The target is the spore coat protein U domain-containing protein from Nitratireductor sp.

Target sequence: MFGNSNRGSGRKITAALSALAVSLTFSSPASAKTFEVSAGKPTVLFAIGRYDQNSCTSGRQPKYTLKQPEHGKLSVISHAVKLEKGPCKGKTMTPLWVIYHPSGGYRGRATGSISYTDYYYGDGSGVPRSRNETIILNIK

Starting nanobody, numbered sequentially along its chain: QVQLVESGGGLVRTGGSLRLSCAASGSSSDYIIWKWYRQAPGLQREWIATIYSGRPTEYASSVEGRFTGSRENEETVYLYLNNLEPEDTAVYYCEVFSLRGNRSYWGQGTQVTVSS

Here is the predicted structure of the unmutated complex.
Amino acid sequence: MFGNSNRGSGRKITAALSALAVSLTFSSPASAKTFEVSAGKPTVLFAIGRYDQNSCTSGRQPKYTLKQPEHGKLSVISHAVKLEKGPCKGKTMTPLWVIYHPSGGYRGRATGSISYTDYYYGDGSGVPRSRNETIILNIK
Amino acid sequence: QVQLVESGGGLVRTGGSLRLSCAASGSSSDYIIWKWYRQAPGLQREWIATIYSGRPTEYASSVEGRFTGSRENEETVYLYLNNLEPEDTAVYYCEVFSLRGNRSYWGQGTQVTVSS
């Protein structure tokens, strides 16, 4: 299910405000996910998009940049879904879907990534956050 | 362009089982998201399951544990209906999202009737 970002990322963006304080500024934590994908057909990897579970509203769609894997191709499509579970059941959201496209019949490992800006309009902050997802492909 | 045909419906007794099929007529490995719905007379259409290329199948709570969705090949998915109850009586529809067309296609439905 898309939309729910864990708050476990990074230690604390809580300001240590003294001039000599250890100011820890965190970028978004890098993460890596491994996917079992087919050498013969496209595979849906995941969706990105955020919404406020209390108000059931979403921010603007992320801007993104792909780093293509050594084998095959990643694409991003916009495809609306009706939420079928959770506190926002029945609402329509339009996430970005990350799709793997095989090529050349290659079987083995490949690595790509997606970097995107994550927006939070429902929590009142509106502060964009950078995310980077490393995509590890086990192509069979 | 793309035509979806559901089949496998019929009359079955309570507790029985059926296998529904949804077949797309167009050639392509571009069919990546398949959905099953059902609609009983006078009721709103109900989502049943979503079958992804490469991700676990998702189910509505009303059918989880009794229904199983699977992908047969690039153009065909199944929905296995087990432990059927009269409340499962409906027309069952499938929808597929095509990457190449960047759109969804719908079938005409197959009737499932569960007698008590």

All structures and effects on binding described here are a prediction model's plausible guesses, and none has been measured.

## Design 1: Y52F and F97W

Y52F in CDR2 and F97W in CDR3 together increase predicted affinity greatly. The binder's F97 lies against target I77 and H79. Tryptophan keeps an aromatic face on H79, reaches the target's own W97, and adds a hydrogen bond to H79, which a phenylalanine ring cannot offer. At binder position 52, removal of the hydroxyl goes with loss of the contact to target W97.

Elsewhere, binder I33 settles against target V44 and W97, binder K35 forms a salt bridge with target E84, and binder L99 leaves target I77. The new tryptophan is a plausible source of the gain, though the pairing prevents a firm assignment. Both mutations carry forward.

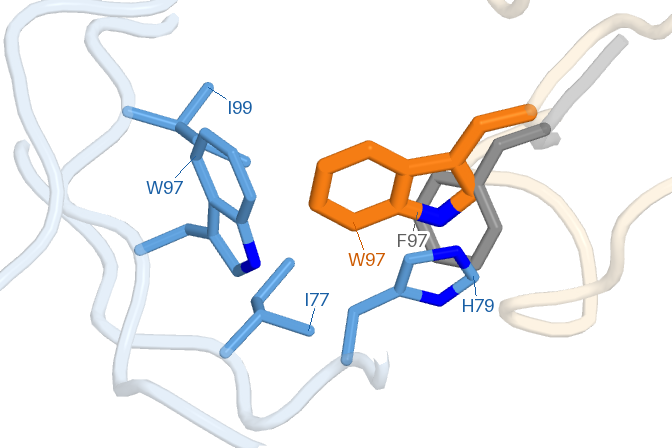
F97W beside target I77, H79, W97 and I99, with the old side chain in gray, the new one in orange and target residues in blue. Each close-up shows one of several predicted models, with close polar atoms joined by dashes; only those that persist from model to model count as bonds in the text.

## Design 2: I32S and L99F

With I32S in CDR1 and L99F in CDR3, predicted affinity falls sharply. Before the change, binder I32 touches target P42, V44 and I99, and binder L99 shares P42 and I99. Afterward, the nanobody cannot be placed reliably. Serine probably leaves this hydrophobic patch poorly covered, while a rigid phenylalanine may crowd it. Design 1 remains the best design so far.

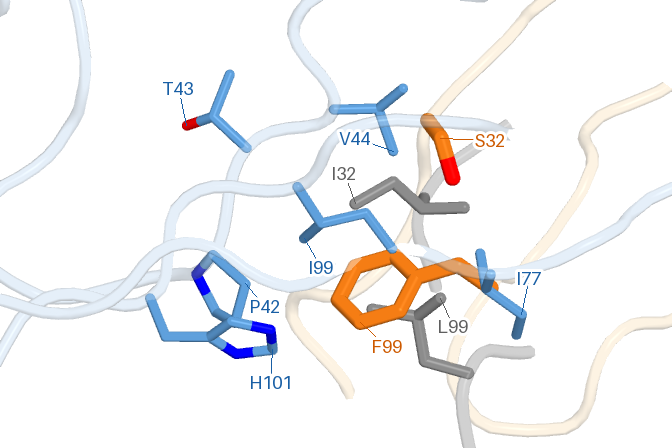
I32S and L99F with target residues including P42, V44, I77 and I99.

## Design 3: I32V and Y59W

Combining I32V in CDR1 with Y59W in CDR2 scores above design 1. Valine, one carbon smaller than isoleucine, stays on target P42 and V44 but no longer reaches target I99. Binder residue 59 hydrogen-bonds to target K85 through its backbone, so that bond survives the change of ring. Binder S53 loses its hydrogen bond to the backbone of target P42.

These contacts do not explain the improvement. Both mutations are kept, making this the best design so far.

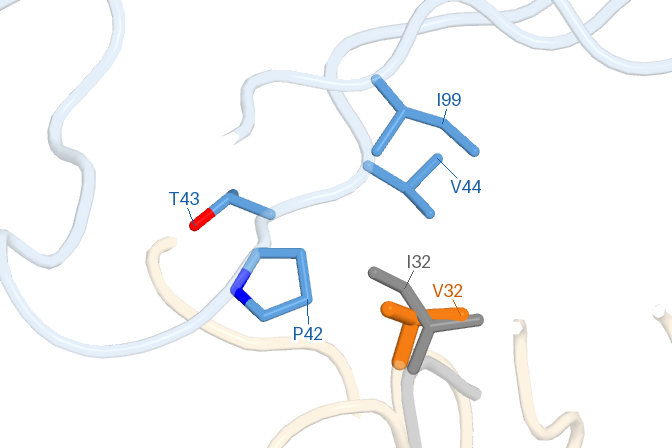
I32V next to target P42, T43, V44 and I99.

## Design 4: S29G and E58G

S29G in CDR1 and E58G in CDR2 are expected to hurt considerably. Neither original residue has much direct contact: S29 grazes target G40, K41 and P42, and E58 grazes target S18 and A21. Yet the variant has no dependable predicted binding mode. Glycine allows many more backbone conformations, so one or both mutations may loosen the segments that position other contact residues. Neither is kept.

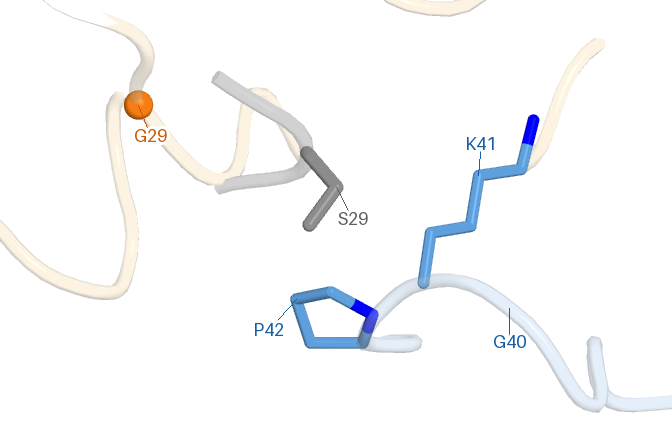
S29G near target G40, K41 and P42, with the variant superimposed on the earlier design's pose.

## Design 5: S53R and W97F

Predicted affinity decreases steeply when S53R in CDR2 is paired with W97F in CDR3. Where serine only brushes target K41 and T43, arginine lies against K41 and hydrogen-bonds to the backbone of target P42. Phenylalanine at binder position 97 touches target I77 and H79, but gives up the hydrogen bond to H79 and the contact with target W97. Binder S104 also loses its bond to H79.

The losses cluster around target H79, which casts suspicion on W97F, although this pair alone cannot settle the matter. Design 3 stays in place.

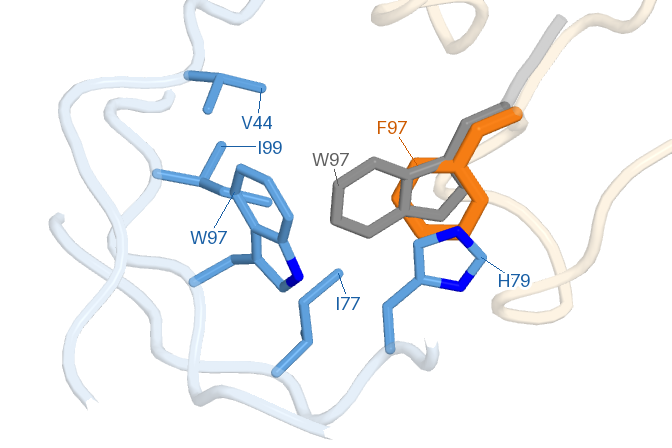
W97F among target V44, I77, H79, W97 and I99.

## Design 6: W59Y and N102D

This design carries W59Y in CDR2 and N102D in CDR3, and it scores far below design 3. The backbone bond from binder residue 59 to target K85 is unchanged. Binder N102 hydrogen-bonds to both target H79 and the backbone of target S78, whereas D102 retains only the bond to H79. Once more, binder S104 lets go of H79.

Asparagine's amide can donate a hydrogen bond, while a charged aspartate can only accept one. That difference may disrupt the polar network here, though W59Y could also contribute. Both mutations are dropped.

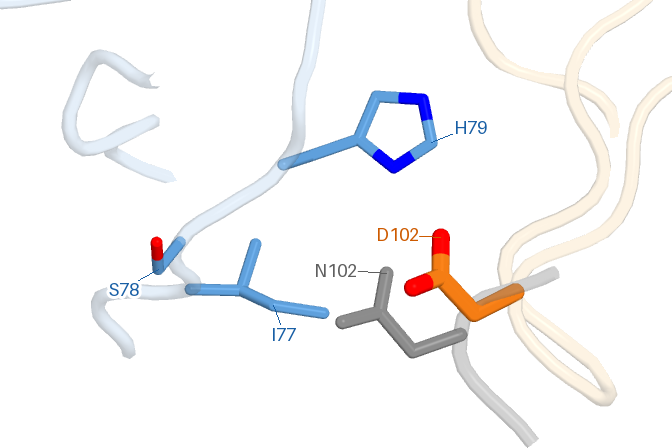
N102D alongside target I77, S78 and H79.

## Design 7: D30F and V32I

Two CDR1 mutations, D30F and V32I, make predicted affinity fall. Phenylalanine rests on target P42, which the aspartate only skims. Isoleucine at binder position 32 keeps target V44 but loses the contact that valine makes with P42. Two enlarged side chains may be competing for room around one proline, so added hydrophobic bulk need not improve the fit. Design 3 is still the best design so far.

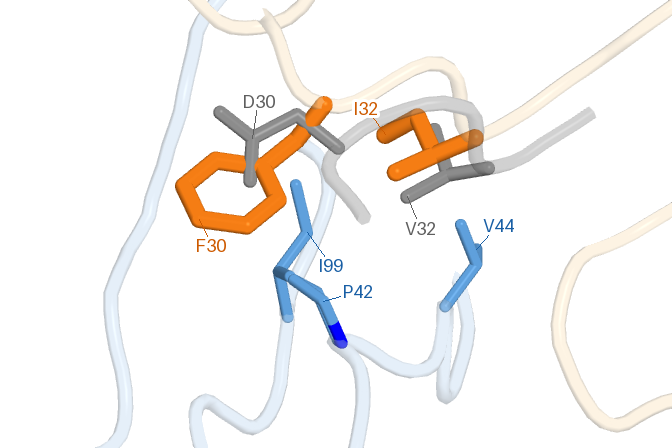
D30F and V32I with target P42, V44 and I99.

## Design 8: E58P

On its own, E58P in CDR2 brings a large decrease in predicted affinity. The glutamate has only glancing contact with target S18 and A21, and the proline variant yields no trustworthy complex. Proline restricts the backbone and removes its amide hydrogen. Together with the glycine in design 4, this suggests that position 58 matters for the local shape of the nanobody, although both replacements also remove a negative charge. E58 stays.

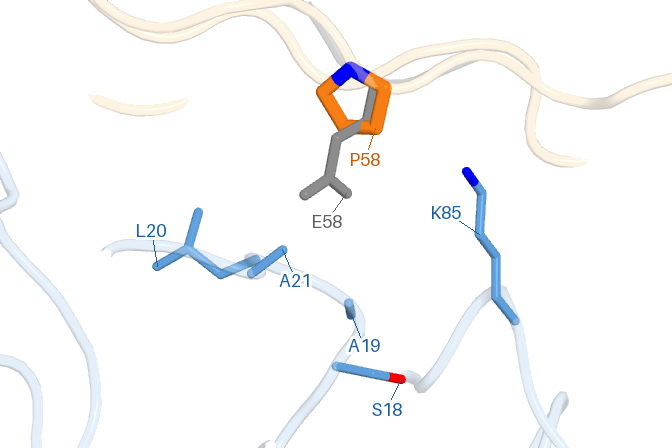
E58P near target S18, A19, L20, A21 and K85, with the variant overlaid on the earlier design's pose.

## Design 9: F52Y and W59Y

F52Y and W59Y restore two starting tyrosines in CDR2 and leave predicted affinity about level with design 3. Binder F52 touches target L20 in that design, while Y52 finds no consistent partner. At binder position 59, the backbone bond to target K85 fades to a marginal contact.

Both positions appear to tolerate these aromatic exchanges, unless their effects cancel. This also makes N102D the likelier cause of the fall in design 6. The tyrosines are not adopted.

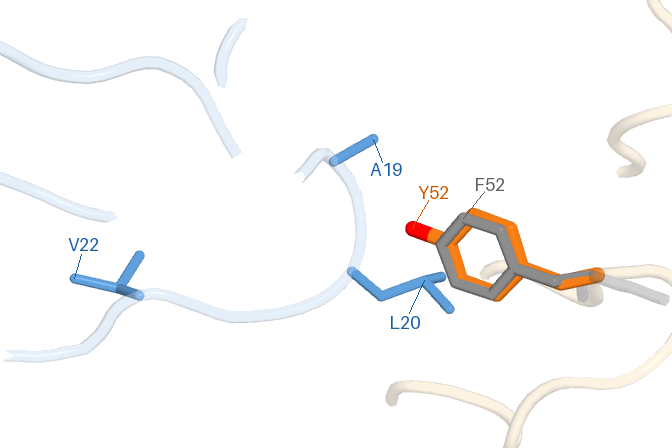
F52Y beside target A19, L20 and V22.

## Design 10: S53R

S53R now comes alone, and predicted affinity rises. In place of serine's faint contacts with target K41 and T43, arginine lies along T43 and hydrogen-bonds to the backbone of target P42. Its length and hydrogen-bond donors probably suit it to reaching a backbone carbonyl. Binder W97 also gains contact with target V44.

Design 5 differs from this one only by W97F, so its steep decline can now be assigned to losing the tryptophan. S53R carries forward into the new best design so far.

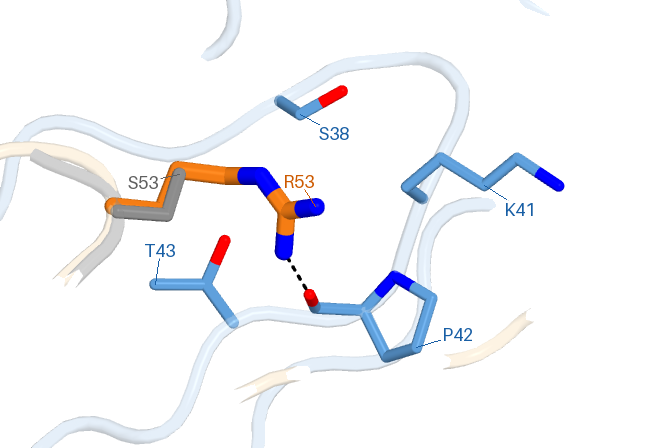
S53R with target S38, K41, P42 and T43.

## Design 11: I33M

The CDR1 mutation I33M scores about the same as design 10. Isoleucine sits against target V44, whereas the more flexible methionine only grazes target V81 and W97. Other contacts shift: binder F52 gains target V44 and W97, and binder R53 gains target S38, while binder W97 and N102 both lose contact with target I77. The gains and losses plausibly balance, and I33 is retained.

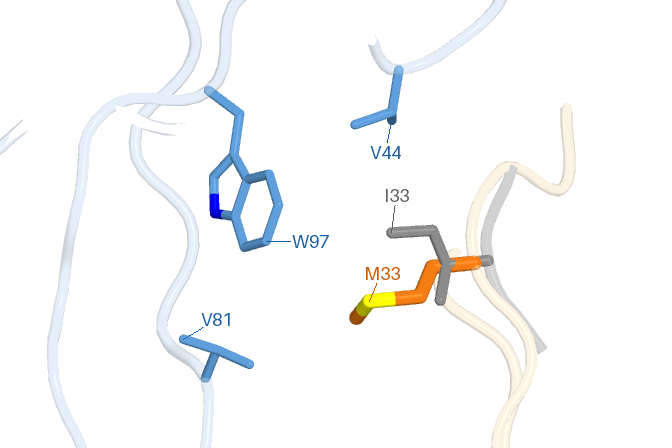
I33M near target V44, V81 and W97.

## Design 12: T50N

T50N in CDR2 is expected neither to help nor to hurt. Threonine lies just within reach of target E84, and asparagine makes similarly slight contact with target A19 and L20. The salt bridge between binder K35 and target E84 disappears at no evident cost, perhaps because water compensates the separated charges. Design 10 remains the best design so far.

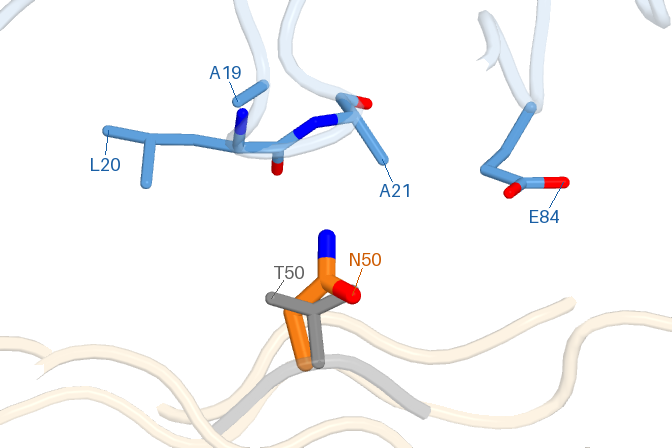
T50N with target A19, L20, A21 and E84.

## Design 13: R53Y

Predicted affinity holds steady with R53Y in CDR2. Tyrosine gives up arginine's hydrogen bond to the backbone of target P42, keeps target T43, and spreads over target E36, V37 and S38. Binder I33 also picks up target W97. Broader packing by the ring seems to make up for the missing bond, so two different chemistries can serve here. With no clear gain, arginine stays.

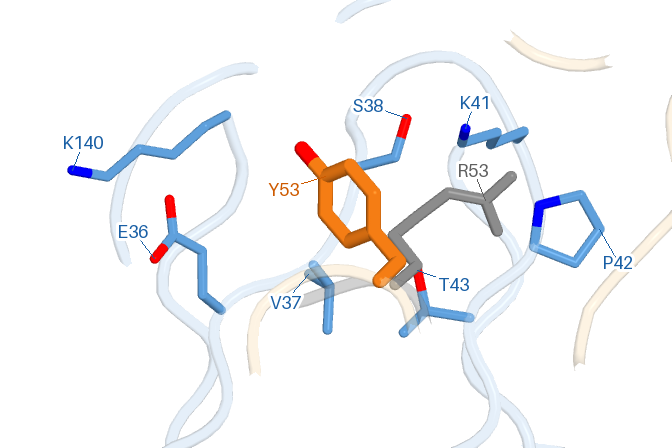
R53Y among target residues including E36, V37, S38, P42 and T43.

## Design 14: D30Y and R53Y

Pairing D30Y in CDR1 with R53Y also scores level with design 10. Binder Y53 again trades the bond to target P42 for contact with target E36, V37 and S38. Binder residue 30 rests on P42 whether it is aspartate or tyrosine. The comparison with design 13 suggests that a ring at position 30 adds little, as it finds no new partner. Neither mutation is kept.

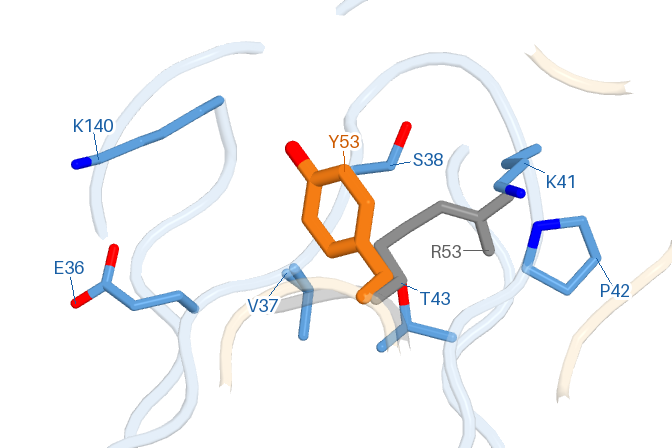
R53Y in design 14, with target residues including E36, V37, S38, P42 and T43.

## Design 15: R53Q and W97T

With R53Q in CDR2 and W97T in CDR3, predicted affinity falls far below that of design 10. The variant cannot be positioned with confidence, so only the old contacts offer clues. Binder W97 spans target V44, I77, H79 and W97 and hydrogen-bonds to H79, and threonine is much too small to cover that surface. Glutamine may also miss arginine's bond to target P42. The earlier sensitivity of position 97 makes W97T the stronger suspect, though it is not isolated here. Both mutations are discarded.

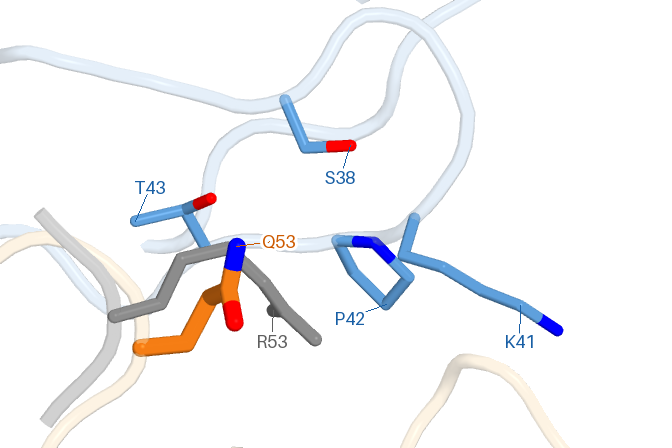
R53Q near target S38, K41, P42 and T43, with the variant superimposed on the earlier design's pose.

## The final design

Design 10 is the best overall and scores far above the starting nanobody, with a confidently predicted interface. It carries I32V, Y52F, S53R, Y59W and F97W.

Final sequence: QVQLVESGGGLVRTGGSLRLSCAASGSSSDYVIWKWYRQAPGLQREWIATIFRGRPTEWASSVEGRFTGSRENEETVYLYLNNLEPEDTAVYYCEVWSLRGNRSYWGQGTQVTVSS

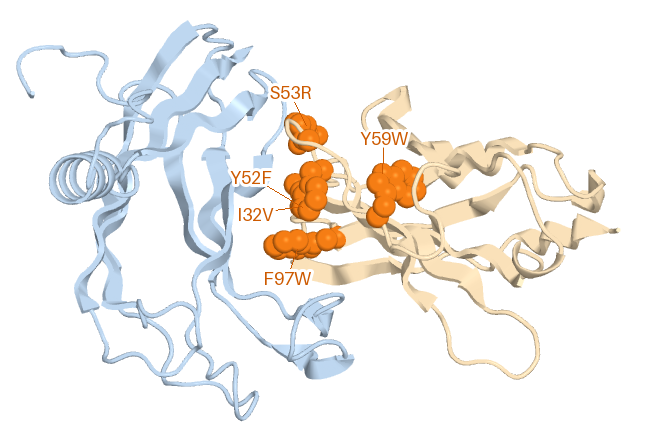
The whole final complex, with the target in pale blue, the binder in pale orange and the side chains that differ from the start as orange spheres.

## What this target wants from a binder

The predictions most clearly favor tryptophan at binder position 97, where it covers target V44, I77, H79 and W97 and hydrogen-bonds to H79. The binder's neutral polar N102 and S104 add further bonds to that histidine. Nearby, the favored designs cover target P42, V44 and I99 with moderately sized aliphatic side chains, namely binder V32, I33 and L99.

At binder position 53, the predictions prefer a side chain with reach: arginine to bond with the backbone of target P42, or tyrosine to lie across target E36 to S38. Binder W47 and the backbone of residue 59 meet the target's E84 and K85 loop. The aromatic exchanges at binder positions 52 and 59 appear tolerated, as do I33M, T50N and D30Y.

The predictions argue against shrinking binder W97 or placing proline at position 58. On the less certain evidence of paired mutations, they also disfavor aspartate at 102, glycines at 29 and 58, serine at 32 with phenylalanine at 99, and phenylalanine at 30 with isoleucine at 32.